Substitutions in a nanobody designed against a PadR transcription regulator

A helix-borne tyrosine, contacted by both the framework and CDR3 of the nanobody, was the most distinctive residue of the site on the target, a transcription regulator PadR N-terminal domain-containing protein. Every structure and outcome reported here was computed, and none came from a binding measurement.

Target sequence: MNEITRSYLPMTETAFYILLTLQKVHYGYGIMQDVEKLTNGRIKLGAGTIYGSLSRMEKDQLIEVVGEENRRKSYTATKLGRELLQQEIARISELYHNAIQMEGNNNE

Starting nanobody: QLQLVETGGGLVKPGGSLRLSCVVSGFISSDAAMAWVRQAPGKELEWVSSIELSDGDTQYEDSVKGRFTISTDNAKNTLYLQMSSLKPEDTAVYYCARISPETFDFDYWGQGTQVTVSS

Residues were numbered sequentially along each chain, not by an antibody scheme. At the start, that tyrosine, target Y51, lay against binder W47, I99 and F106. In CDR2, S50 and E52 hydrogen-bonded to the target backbone at A47 to T49, where the same helix began. In CDR3, F104 occupied a pocket formed by target G28, Y29, M32, G46, A47 and I50. Acidic framework residues made salt bridges with target R56 and K59.

(1) The E102D mutant performed on a par with the starting design, which remained the current lead. Glutamate and aspartate at this CDR3 position both grazed target Y29. Binder W47 gained a contact with target S55, without evident benefit.

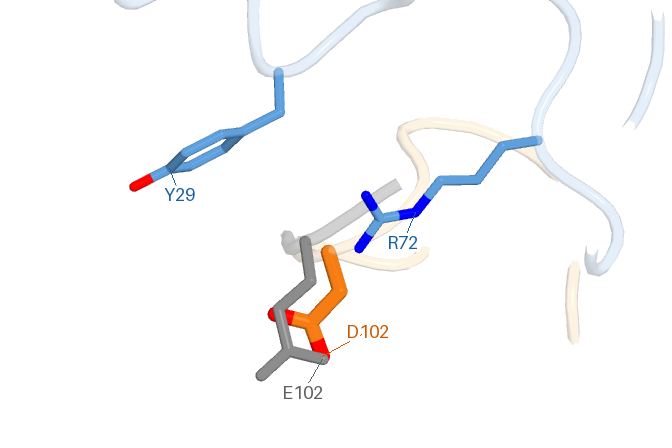
Binder swap E102D beside target Y29 and R72, with the old side chain gray, the new one orange and target residues blue. Throughout, dashed lines are the polar contacts of just the one model drawn; some don't hold up in repeat predictions, and the text doesn't count them.

(2) E102I also tied with the current lead and was not kept. Isoleucine only brushed target Y29, suggesting that the charge mattered little here. Binder W47 again reached target S55, while binder T103 lost contact with target R72.

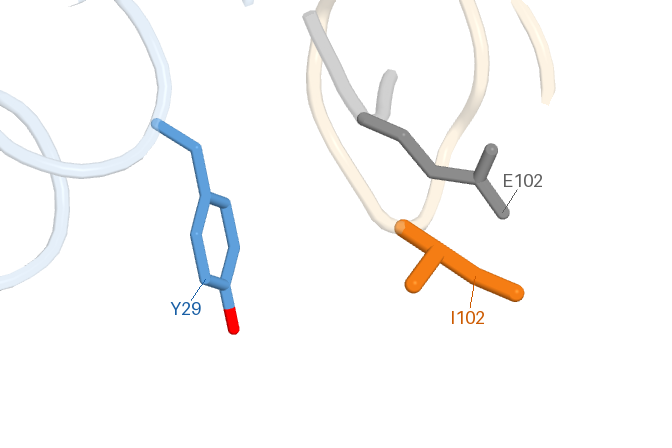
Binder swap E102I beside target Y29.

(3) The I99F mutant underperformed in silico. This CDR3 isoleucine had rested against target Y51, and with phenylalanine the nanobody could not be placed reliably. A rigid ring may have been too large beside the tyrosine.

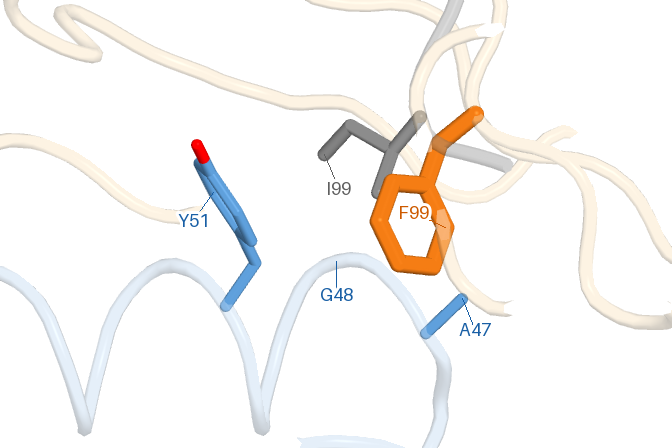
Binder swap I99F with target A47, G48 and Y51.

(4) Together, S50G and F104R underperformed the current lead, and the modelled complex was uncertain. Glycine removed the hydroxyl that had bonded to the backbone of target G48, while arginine brought charge to a largely nonpolar pocket. Either could have been responsible.

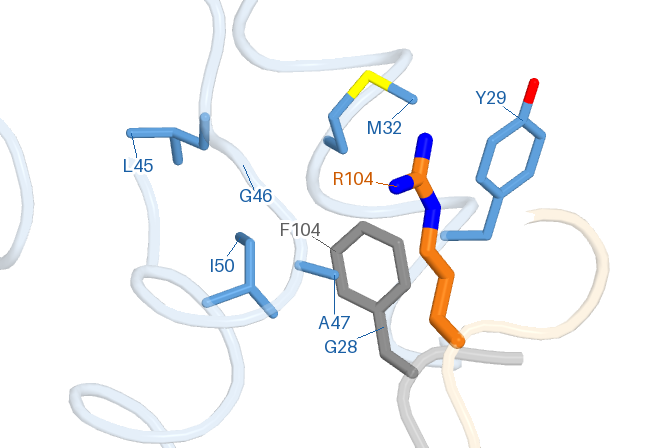
Binder swap F104R, laid onto the earlier design's pose, with target G28, Y29, M32, L45, G46, A47 and I50.

(5) The mutant combining E52S and F104S underperformed in silico and gave no dependable structure. Serine was probably too short to replace either glutamate at the target's A47 to T49 backbone or phenylalanine in the pocket, although the effects were not separated.

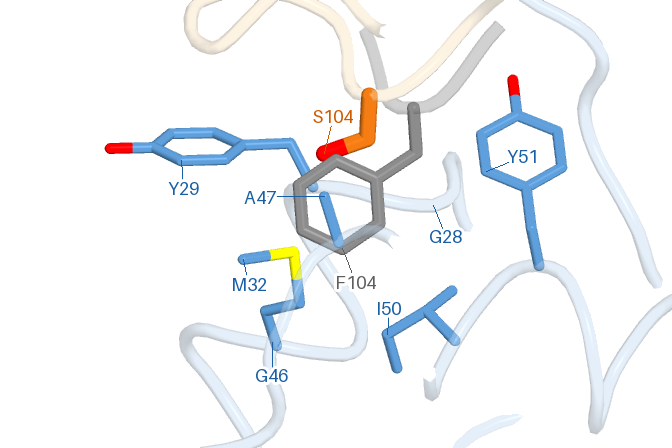
Binder swap F104S with target G28, Y29, M32, G46, A47, I50 and Y51.

(6) D57I outperformed the starting design in silico and became the current lead. Both side chains at this CDR2 position made only marginal contact with target T49, so the contacts did not explain the gain.

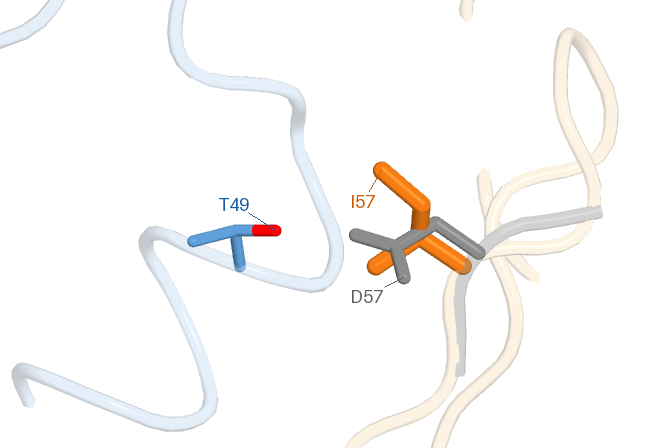
Binder swap D57I beside target T49.

(7) Added to the D57I design, F104P underperformed. The phenylalanine had lain against target G28, Y29, M32, A47 and I50, whereas the mutant had no reliable placement. Proline may have underfilled the pocket or distorted the CDR3 backbone.

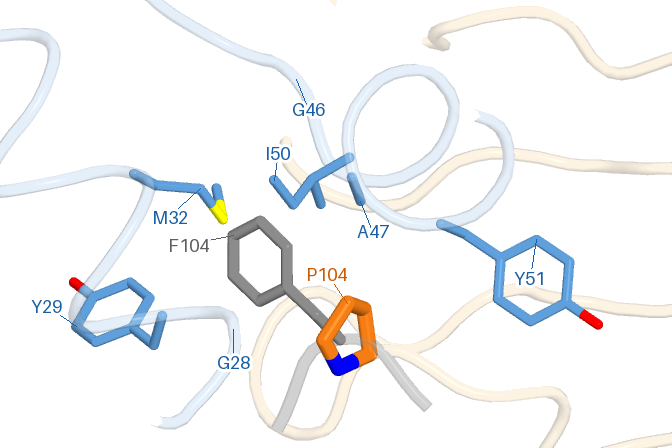
Binder swap F104P with target G28, Y29, M32, G46, A47, I50 and Y51.

(8) Pairing F104L with D107W gave a mutant that underperformed in silico, with an unresolved binding mode. Leucine replaced the ring in the pocket, and a bulky indole replaced a CDR3 aspartate that had skimmed target R71. The loss could not be assigned to either swap alone.

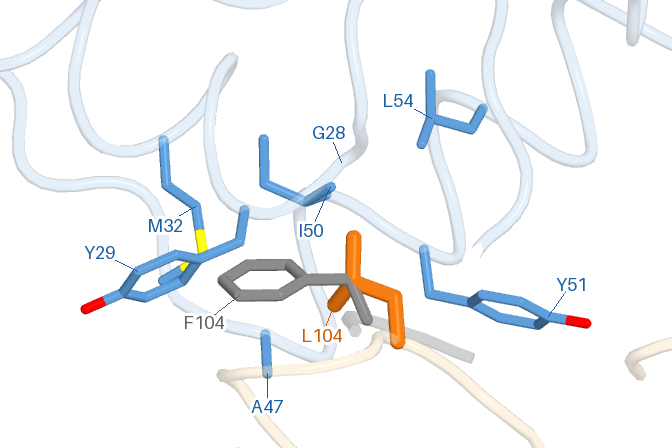
Binder swap F104L with target G28, Y29, M32, A47, I50, Y51 and L54.

(9) D107Y underperformed the current lead by a wide margin and yielded no trustworthy complex. The aspartate's faint contact with target R71 did not account for so large a loss. Its charge may have complemented that arginine at a distance, or it may have helped to shape CDR3.

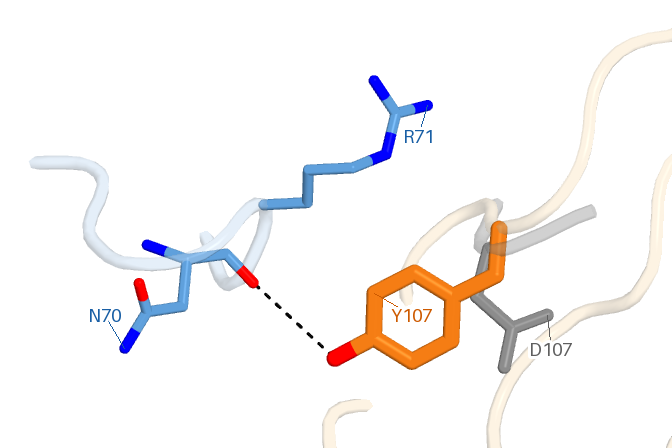
Binder swap D107Y beside target N70 and R71.

(10) E52R underperformed severely in silico, leaving the nanobody's position in doubt. Glutamate had lain against target G46 and hydrogen-bonded to the backbone of A47, G48 and T49. The first turn of a helix exposes amide groups that suit a carboxylate, so a long, positive side chain was probably a poor partner.

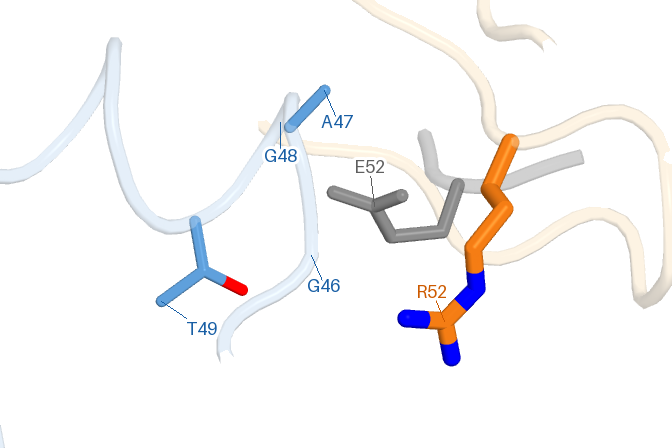
Binder swap E52R with target G46, A47, G48 and T49.

(11) The E102S and D107N mutant underperformed the current lead and could not be modelled with confidence. Binder E102 had lightly touched target Y29 and R72, as D107 had target R71. Because position 102 had tolerated other swaps, the lost charge at 107 was the likelier cause, though it was not isolated.

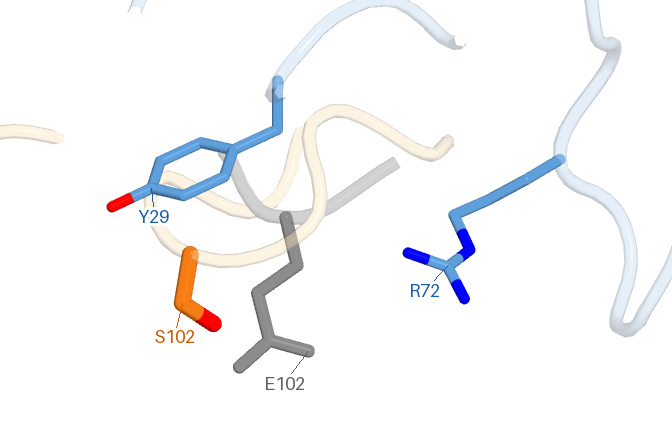
Binder swap E102S beside target Y29 and R72.

(12) With F104W, the nanobody greatly underperformed in silico. Phenylalanine had fitted between target G28, Y29 and M32 on one side and A47 and I50 on the other, but no convincing arrangement emerged for tryptophan. Its fused rings probably exceeded the available space.

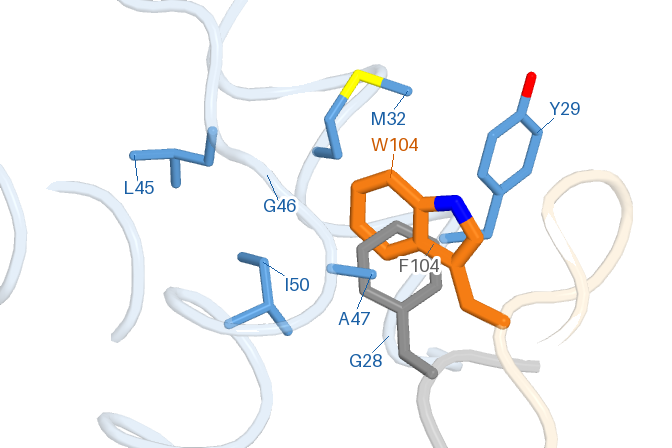
Binder swap F104W with target G28, Y29, M32, L45, G46, A47 and I50.

(13) F104I outperformed the current lead and was carried forward with D57I. Isoleucine kept the contacts with target G28, A47 and I50, gave up Y29 and M32, and reached Y51. The pocket thus appeared not to require a ring, and a compact, branched side chain may have fitted better against the helix.

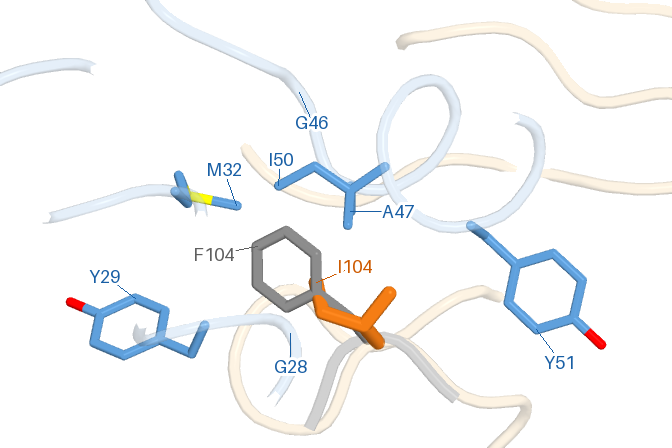
Binder swap F104I with target G28, Y29, M32, G46, A47, I50 and Y51.

(14) The I104Y mutant underperformed in silico. Tyrosine reached target Y29, M32 and G46, hydrogen-bonded to the backbone of target L45, and bonded to target Y51 through its own backbone. Binder W47 also met target S55. These additions did not explain the decline, which may have reflected lost packing against Y51 or the cost of burying a hydroxyl.

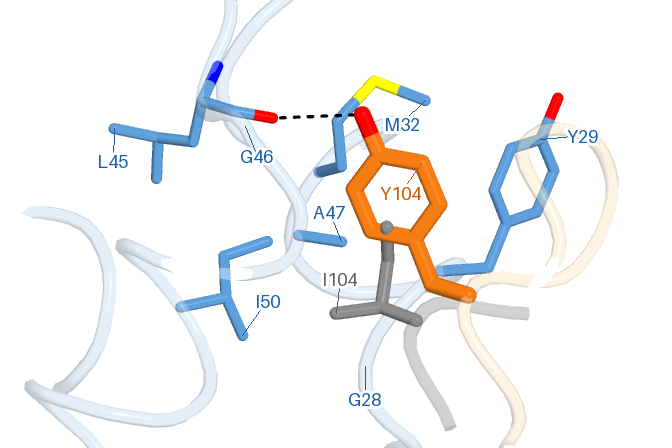
Binder swap I104Y, with the old binder laid onto the new pose, beside target G28, Y29, M32, L45, G46, A47 and I50.

(15) E102T made no appreciable difference, and the current lead stood. Threonine, like glutamate, sat at the fringe of target Y29 and R72. A hydrogen bond appeared between binder Q59 and target R56 without improving the outcome.

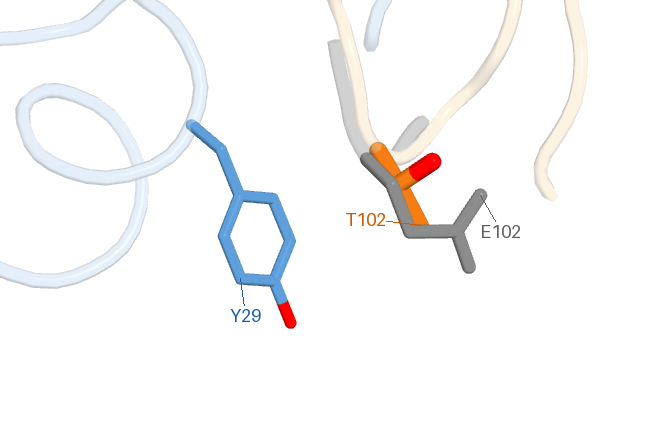
Binder swap E102T beside target Y29.

(16) The mutant carrying E52D and D105E outperformed the current lead by a wide margin in silico, and both swaps were kept. D52 preserved the backbone hydrogen bonds to target A47, G48 and T49 and added one to the T49 side chain, suggesting that the shorter acid capped the helix more snugly. In CDR3, D105 by then only grazed target Y51 and K73, and E105 extended that light contact to R71 and Y75. Binder Q59 also bonded to target R56. Neither swap was tested alone, so the gain belonged to the pair.

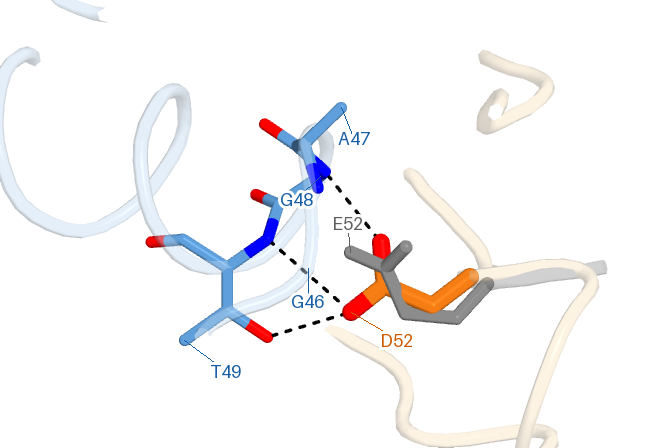
Binder swap E52D with target G46, A47, G48 and T49.

(17) P101N came out about level with the current lead and was not retained. Proline and asparagine both made glancing contact with target Y29, M32 and A47, suggesting that CDR3 did not depend on proline's rigidity here.

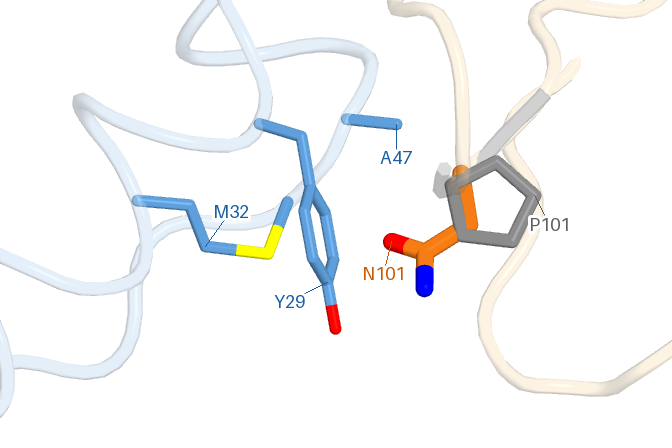
Binder swap P101N with target Y29, M32 and A47.

(18) S50R combined with D52E underperformed heavily in silico. Arginine retained serine's contacts with target G48, but glutamate lost the hydrogen bonds to the target's A47 backbone and T49 side chain. Binder A33 parted from target A47, and binder W47 from target Y51 and G52. The longer side chains may have pushed the nanobody away from the helix, though their separate effects were unknown.

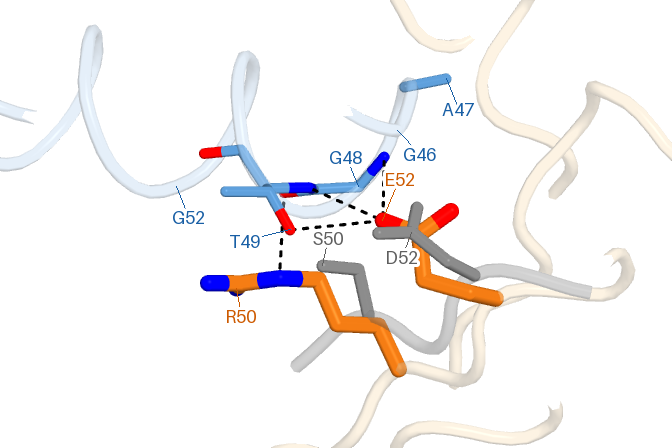
Binder swaps D52E and S50R with target G46, A47, G48, T49 and G52.

The best design overall was mutant 16, which carried E52D, D57I, F104I and D105E. It far outperformed the starting nanobody in silico, and its interface was predicted with moderate confidence.

Final nanobody: QLQLVETGGGLVKPGGSLRLSCVVSGFISSDAAMAWVRQAPGKELEWVSSIDLSDGITQYEDSVKGRFTISTDNAKNTLYLQMSSLKPEDTAVYYCARISPETIEFDYWGQGTQVTVSS

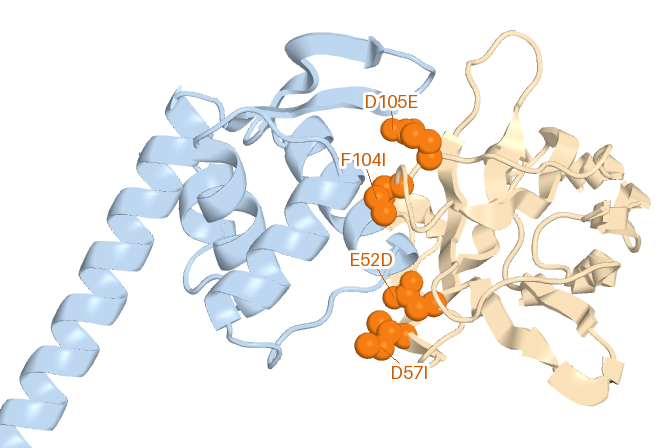
The final complex, with the target pale blue, the binder pale orange and the side chains that differ from the start shown as orange spheres.

Overall, the predictions favored a binder that fitted closely around the target helix beginning at A47. At its exposed backbone they favored an acid at binder position 52, aspartate in the best design, alongside the small hydroxyl of S50. In the adjoining pocket they favored a compact hydrophobe, isoleucine, at binder position 104, which joined W47, I99 and F106 around target Y51. Binder Q59 and E61 supplied polar partners for target R56 and K59. Isoleucine at binder position 57 and aspartate at 107 were preferred despite little direct contact, E105 was supported only together with D52, and positions 101 and 102 tolerated the single swaps tried.

The predictions disfavored arginine at binder position 52, phenylalanine at 99, tyrosine at 107, and proline or tryptophan at 104, where tyrosine also fell short of isoleucine despite its added hydrogen bonds. Replacing S50, or placing arginine, serine or leucine at 104, also fared poorly, although that evidence came only from paired swaps.